# Side-chain swaps in a minibinder against dihydrofolate reductase

The target is dihydrofolate reductase from Actinomycetes.

Target sequence: MSDASAATAPAVRIGLVWAEAHGGVIGAGGGMPWHVPEDLAHFKAVTLGAPVVMGRKTWDSLPERFRPLPGRANVVVTRQGDWAADGAQRAGSLDEALALAVDGAEAPGDALRVWVIGGGELFQQALPRADRLEVTELDLDVAGDAFAPERGPEWRVAAVEPAASGNEPRWHTSRSGVRYRFLTLER

Starting binder sequence: MSVKEKIEKIEEILKDAGLYEEFLKFVEEKAKSENPSDEELLELMFDFLYENDLWAYMKPFLN

Here is the predicted structure of the unmutated complex.
Amino acid sequence: MSDASAATAPAVRIGLVWAEAHGGVIGAGGGMPWHVPEDLAHFKAVTLGAPVVMGRKTWDSLPERFRPLPGRANVVVTRQGDWAADGAQRAGSLDEALALAVDGAEAPGDALRVWVIGGGELFQQALPRADRLEVTELDLDVAGDAFAPERGPEWRVAAVEPAASGNEPRWHTSRSGVRYRFLTLER
Amino acid sequence: MSVKEKIEKIEEILKDAGLYEEFLKFVEEKAKSENPSDEELLELMFDFLYENDLWAYMKPFLN
Repeated sequence: MSDASAATAPAVRIGLVWAEAHGGVIGAGGGMPWHVPEDLAHFKAVTLGAPVVMGRKTWDSLPERFRPLPGRANVVVTRQGDWAADGAQRAGSLDEALALAVDGAEAPGDALRVWVIGGGELFQQALPRADRLEVTELDLDVAGDAFAPERGPEWRVAAVEPAASGNEPRWHTSRSGVRYRFLTLER
Repeated sequence: MSVKEKIEKIEEILKDAGLYEEFLKFVEEKAKSENPSDEELLELMFDFLYENDLWAYMKPFLN
């Protein structure tokens, strides 16, 4: 009998979620250099009810009144051993963060999804372990100092919203005039 | 920015996010009176924005 069917520990499925402008820009000066509220609504829809994992700078970018992100366990990855904040769990590493997410889960294994929400360094660490990306593409040229991780050809576009017309991409248009679309990538 | 001006700009944000009708239902459920003051309405707006992750646009309103 094959040992491949034996499962004795819960598994976690890691997703990454971000929005990027042309050139993979995800941030500038600790913020998002665009106004697309529709993307924040999408972010909530993707992540609500699941643990979210973020770096300390991403936590600090949330205004105090808006911390922790509601309806989700908030886990902050930092090497600062004495770091603490109301509404967050501290992890010293991505591995510790994932362990904390599993400990808090009601339905471990295939039902457990954890979302890495930034920043760029944490995305780079998490990408080799992820099976799903939720990427908002913004049709926008903007300068920035934080970038999406490079992904290899193994990542397949499983869905795009709005659906393309043949080879022609389609876009939503924000009230601010920025065109955007949502991609789901899997491997 | 006055309370009234904040309300007007937050309404625009909620409409842009497609959440304005949901916000109106939230007000009906949460307000203490049928005609909340501008100050009560603004606090309900901040509560709703928090619940909907609309934090990126709130800095001008929090000062």

All structures and effects described here are computed predictions, untested by experiment.

## E43N and Y50A

With E43N and Y50A in place, predicted binding is far weaker than for the reference, the best design so far (here, the starting binder). In the reference, binder Glu43 forms a salt bridge with target Arg65, while binder Tyr50 lies against target Phe66 and Pro70 and hydrogen-bonds to the Pro68 backbone. The mutant has no reliable bound structure, so neither swap can be singled out.

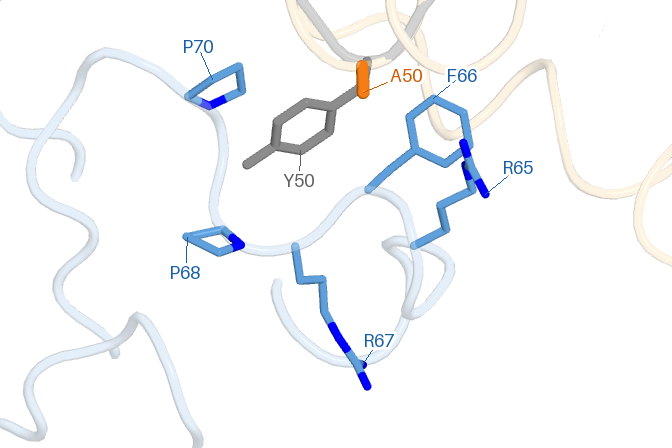
Y50A overlaid on the reference pose near target Phe66, Pro68 and Pro70, with the old side chain gray, the new one orange and target residues blue. Here and below, any dashes link polar atoms that lie close in one sampled model; only those that persist from model to model count as bonds in the text.

## A31S and A56Q

Against the reference, A31S with A56Q sharply lowers predicted affinity. Binder Ala31 sits in a loop without lasting target contact, and binder Ala56, in helix 4, grazes target Met32 and Leu40. Glutamine may suit that nonpolar patch poorly, but the mutant's placement is too uncertain to tell.

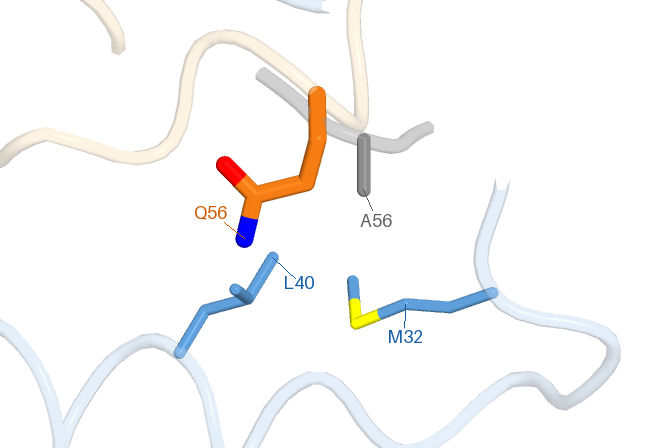
A56Q overlaid on the reference pose beside target Met32 and Leu40.

## A17V and M58R

The A17V/M58R mutant loses much of its predicted affinity. Binder Ala17 and Met58 originally touch target Pro37 and Phe66, respectively, and no clear binding mode survives the swaps. Extra bulk beside the proline or a charge in a hydrophobic contact could be responsible.

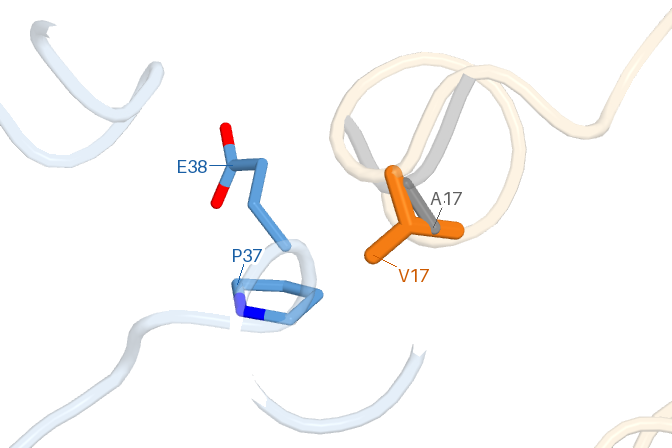
A17V overlaid on the reference pose beside target Pro37 and Glu38.

## D16E and L62F

With D16E and L62F, modelled binding worsens. Binder Asp16, in helix 1, touches target Pro37 and pairs with the charge of Arg175, while binder Leu62 rests on target Pro63 and Phe66. Both swaps keep the chemical class but add size, which may disturb the fit, although the new contacts are unresolved.

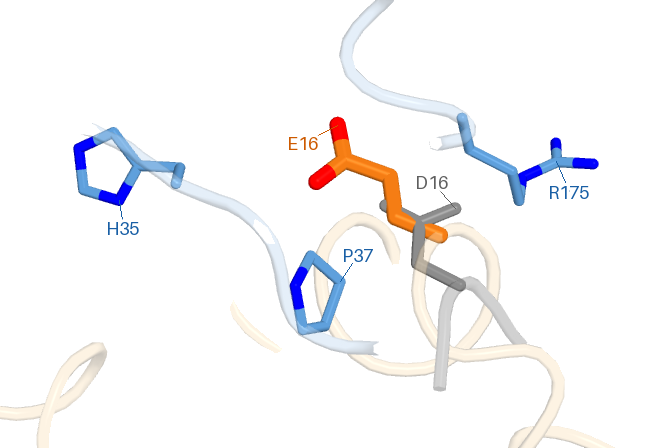
D16E beside target His35, Pro37 and Arg175.

## D16E and W55F

The predicted interaction between the target and the D16E/W55F mutant suffers greatly. Binder Trp55, in helix 4, spans target Met32, Leu40, Leu62 and Phe66. A smaller ring probably covers this hydrophobic surface less well, but D16E is also present and the mutant finds no dependable pose.

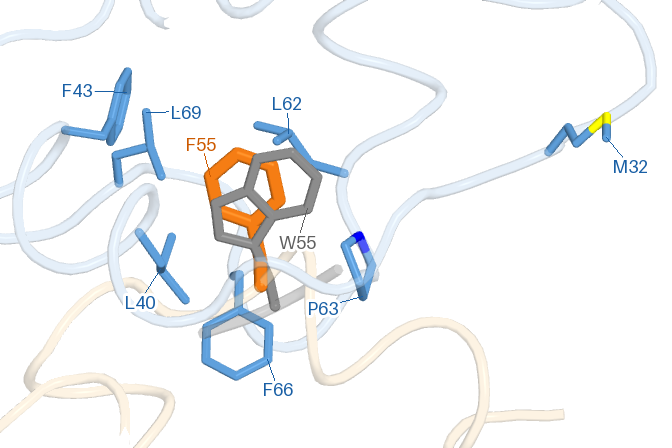
W55F among target residues including Met32, Leu40, Leu62 and Phe66.

## E11K and L49A

E11K with L49A is predicted to be highly detrimental to binding. Binder Glu11 has no persistent target partner, and binder Leu49, in helix 3, leans on target Phe66. Without a trustworthy structure, the contacts do not show whether the charge reversal or the truncation matters.

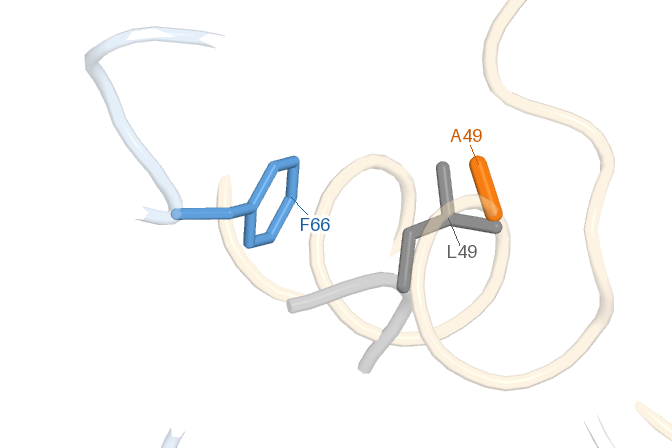
L49A beside target Phe66.

## E43K and F46H

With E43K and F46H in place, computed binding is much weaker than for the reference. Both binder positions originally engage target Arg65, Glu43 through a salt bridge and Phe46 through packing. Lysine could repel the arginine and histidine offers it less nonpolar surface, though the mutant cannot be placed reliably.

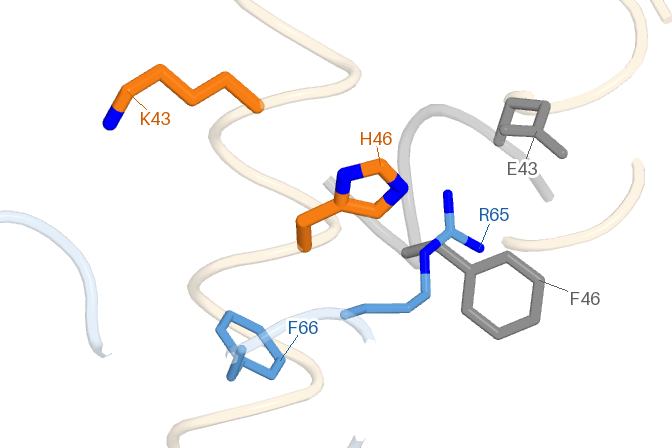
E43K and F46H beside target Arg65 and Phe66.

## Y50K and W55F

Relative to the reference, Y50K with W55F greatly lowers expected affinity. Binder Tyr50 and Trp55 both contact target Phe66, and the mutant's binding mode is uncertain. This is another large loss involving W55F, which hints that the indole matters, but a new charge beside Phe66 could also hurt.

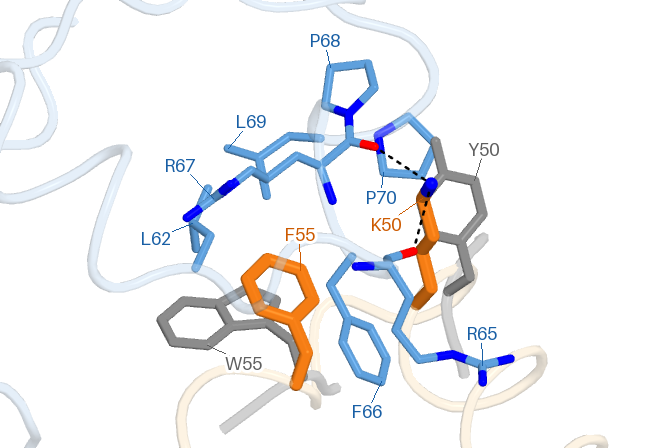
Y50K and W55F near target Leu62, Phe66, Pro68 and Pro70.

## D53T and L54M

The D53T/L54M mutant loses a great deal of modelled affinity. Binder Asp53, in the loop before helix 4, meets target Phe43 and Lys44 and forms a salt bridge with Arg72. Binder Leu54 touches target Pro37 and Leu40. No convincing pose emerges, perhaps because threonine lacks the charge or methionine packs differently.

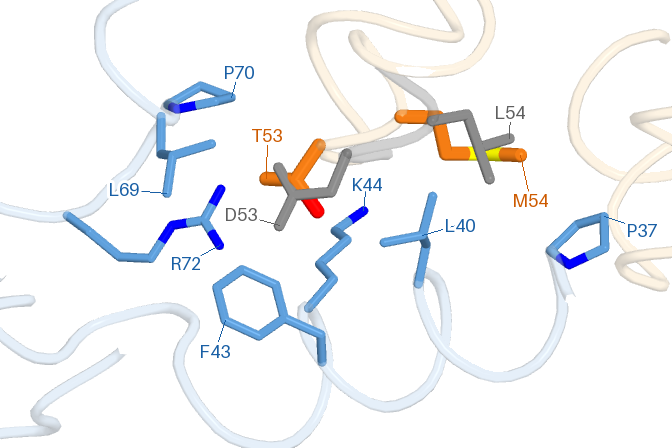
D53T and L54M overlaid on the reference pose near target Pro37, Leu40, Lys44 and Arg72.

## L49S and Y50A

With L49S and Y50A, predicted binding improves greatly, and this mutant becomes the reference. Both smaller helix 3 residues still touch target Phe66, although the tyrosine's contacts with target Pro68 and Pro70 disappear. Binder Glu12 gains a salt bridge to target Arg175, binder Asp16 a hydrogen bond to target His35, and binder Glu43 a backbone hydrogen bond to target Arg65. Binder Asn52 stops packing against target Lys44.

Less bulk may let the binder settle differently across the site. Since Y50A fares badly alongside E43N, as does L49A alongside E11K, the benefit seems to depend on the combination.

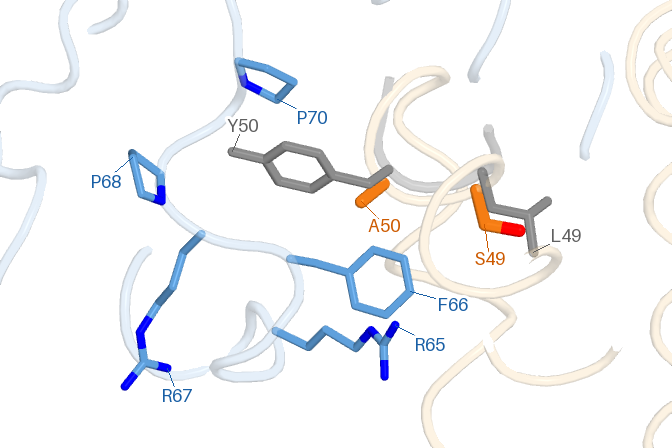
L49S and Y50A near target Arg65, Phe66, Pro68 and Pro70.

## D47Y and Y57W

The modelled interaction with the target suffers badly in the D47Y/Y57W mutant. Binder position 47 loses its salt bridge to target Arg65 and finds no stable replacement. Binder Trp57 adds packing with target Met32 and Trp34 but lacks the tyrosine's hydrogen bond to the Val36 backbone. Binder Glu43 also loses its backbone bond to Arg65. Extra packing here and elsewhere apparently cannot repay these polar losses.

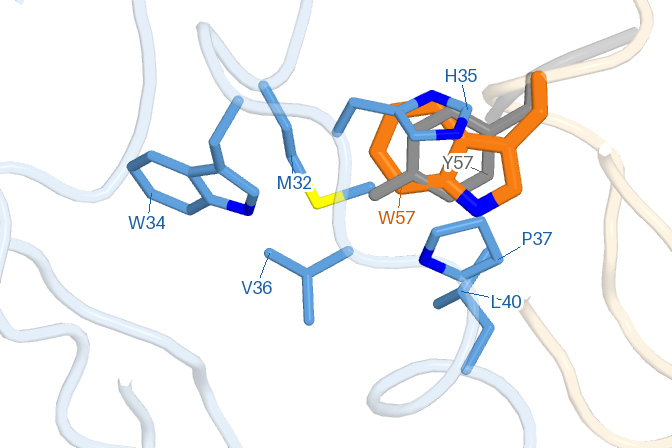
Y57W beside target Met32, Trp34, His35, Val36, Pro37 and Leu40.

## E43N and A56P

E43N with A56P is predicted to benefit binding, and both swaps join the reference. Binder Asn43 trades the salt bridge to target Arg65 for a hydrogen bond and keeps the backbone bond. Binder Pro56 sits against target Met32 and Leu40, which alanine only brushes. Binder Phe46, Trp55 and Tyr57 gain packing with target Phe66, Pro63 and Met32, respectively. Binder Glu12 loses its bridge to target Arg175, and binder Asp53 its contact with target Lys44.

Proline is often tolerated near the start of a helix, and its ring plausibly suits this nonpolar patch, but neither swap is tested alone.

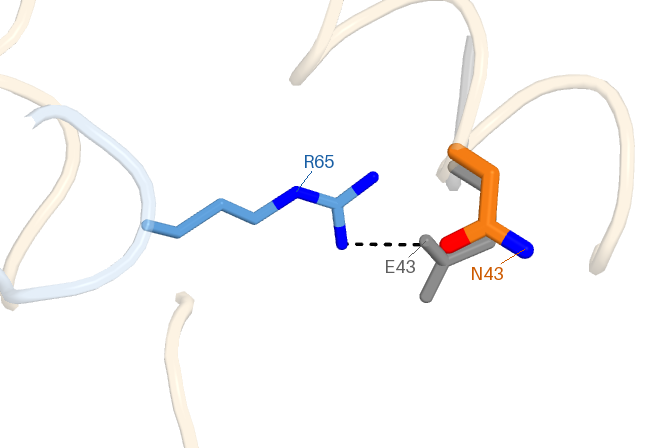
E43N beside target Arg65.

## E28K and M45A

With E28K and M45A in place, predicted binding is stronger, making this mutant the reference. Neither binder position 28, in helix 2, nor 45, in helix 3, holds a target contact before or after. The contacts do not explain the gain, which might reflect overall charge or helix packing.

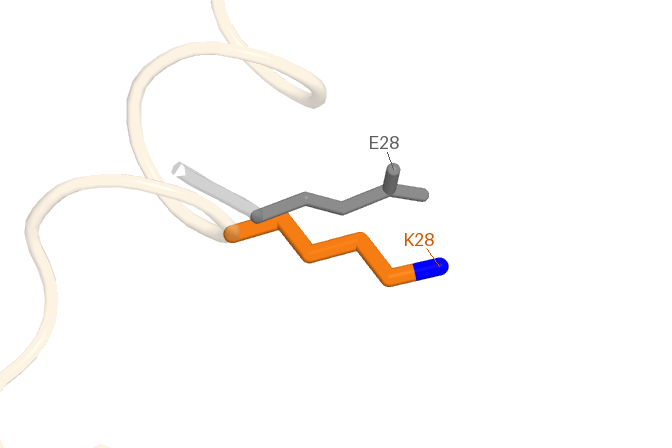
E28K, with no target residue close enough to be drawn.

## N43E and P56Q

Compared with the reference, N43E with P56Q lowers computed affinity. Binder Glu43 restores the salt bridge to target Arg65, but binder Gln56 touches target Met32 without reaching Leu40, and binder Phe46 loses target Phe66. The lost hydrophobic packing may outweigh the recovered charge pair.

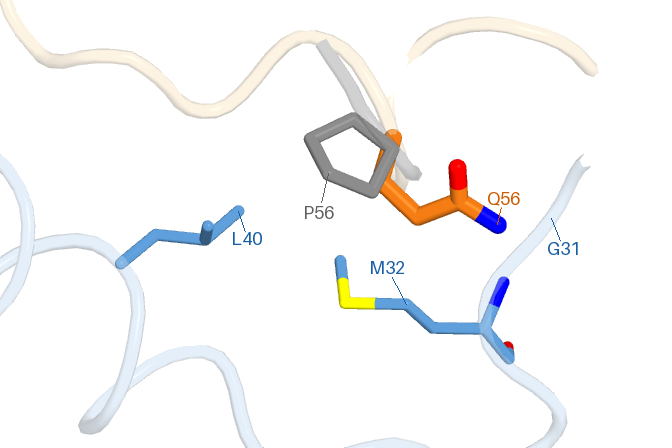
P56Q beside target Gly31, Met32 and Leu40.

## D16W and N52M

The D16W/N52M mutant shows a steep loss of predicted affinity. In the reference, binder Asp16 bonds with target His35 and Arg175, and binder Asn52 hydrogen-bonds to target Lys44. Hydrophobic replacements probably serve these polar partners poorly, though the mutant's own contacts remain undefined.

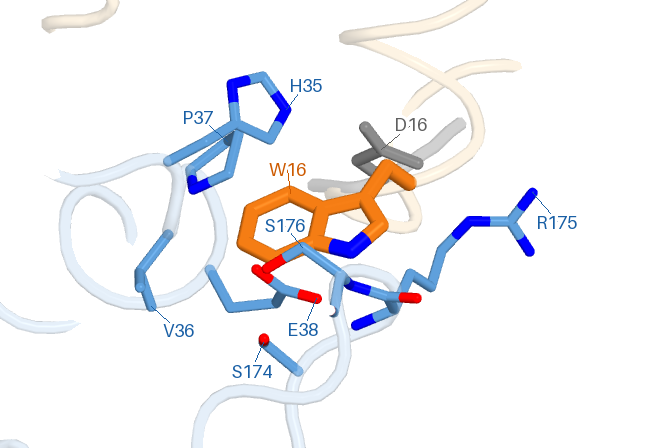
D16W overlaid on the reference pose near target His35, Pro37 and Arg175.

## N43W and P56D

With N43W and P56D, expected binding worsens severely, and no credible pose remains. Tryptophan may disrupt binder Asn43's hydrogen bonding to target Arg65, while aspartate at binder position 56 would bring a charge against target Met32 and Leu40. Either could account for the loss.

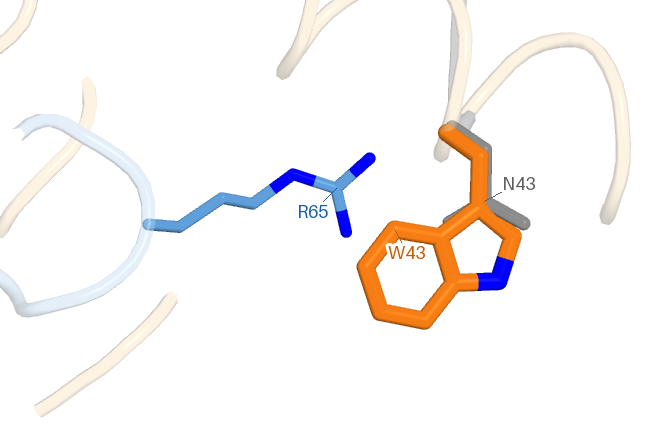
N43W overlaid on the reference pose beside target Arg65.

## K15W and N43W

The computed interaction between the target and the K15W/N43W mutant suffers heavily. Binder Lys15 only skims target Arg175, whereas binder Asn43 bonds directly to target Arg65. The recurrence of N43W suggests that bulk there is unwelcome, but the swap is not isolated and the bound arrangement is unclear.

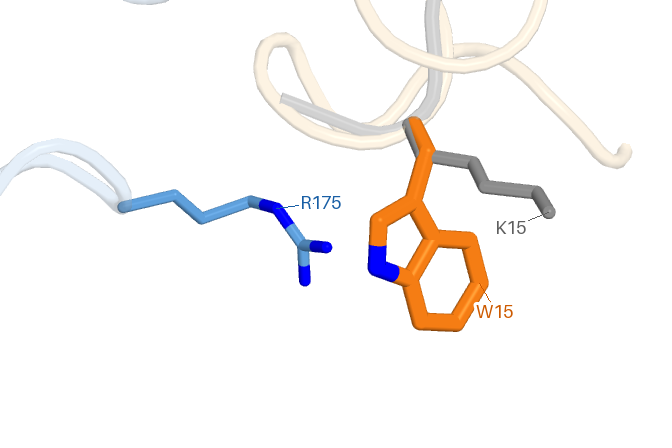
K15W overlaid on the reference pose beside target Arg175.

## D16E and K59E

D16E with K59E is predicted to be roughly neutral for binding, so the reference stands. Binder Glu16 keeps its contacts with target His35, Pro37 and Arg175, apart from the salt bridge. Binder Glu59 loses the lysine's hydrogen bond to the target Ser61 backbone and hardly reaches Pro63. The lost bonds may be dispensable here, or the swaps may offset each other.

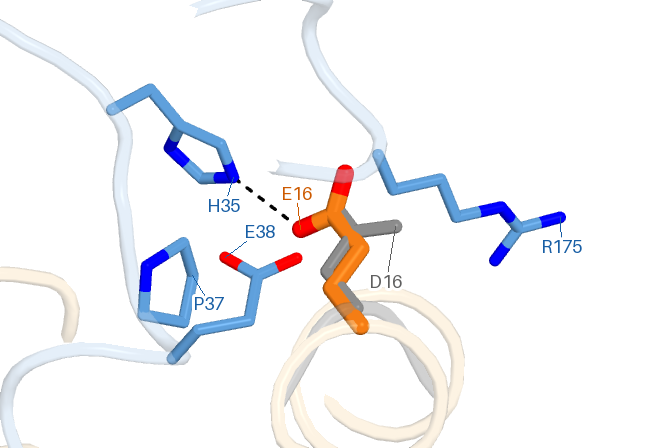
D16E beside target His35, Pro37, Glu38 and Arg175.

## The design with E28K, E43N, M45A, L49S, Y50A and A56P

The best design carries these swaps and is predicted to bind far better than the starting binder, with a confidently modelled interface.

Final sequence: MSVKEKIEKIEEILKDAGLYEEFLKFVKEKAKSENPSDEELLNLAFDFSAENDLWPYMKPFLN

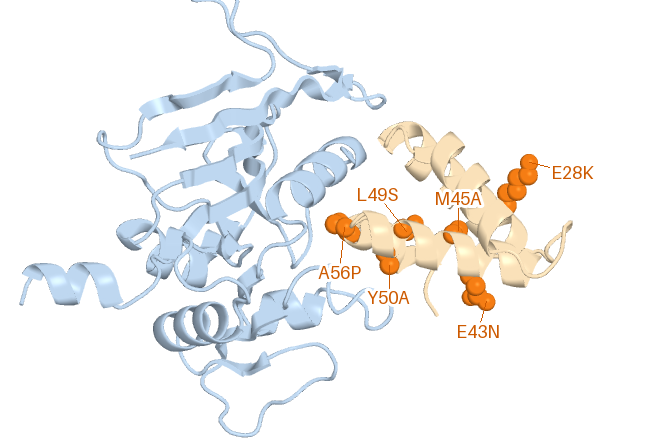
The final complex, with the target pale blue, the binder pale orange and side chains that differ from the start as orange spheres.

## What the target wants from a binder

The predictions favor a hydrophobic face on binder helix 4. Trp55 covers target Leu62, Pro63, Phe66 and Leu69. Binder Leu54, Pro56 and Tyr57 gather around target Leu40, with the tyrosine also bonding to the target Val36 backbone. Binder Met58 and Leu62 meet target Phe66, where helix 3 does best with the small pair Ser49 and Ala50.

Around this face, the favored design offers polar partners: binder Asn43 and Asp47 for target Arg65, binder Asn52 for target Lys44, binder Asp53 for target Arg72, and an acidic residue at binder position 16 for target His35 and Arg175.

The predictions disfavor mutants with tryptophan at binder position 16 or 43, lysine at 43, glutamine or aspartate at 56, a smaller ring at 55, or no acid at 47 or 53. Every swap is assessed in a pair, so these preferences depend on context: E43N and Y50A fare badly together in the starting binder, yet both belong to the best design.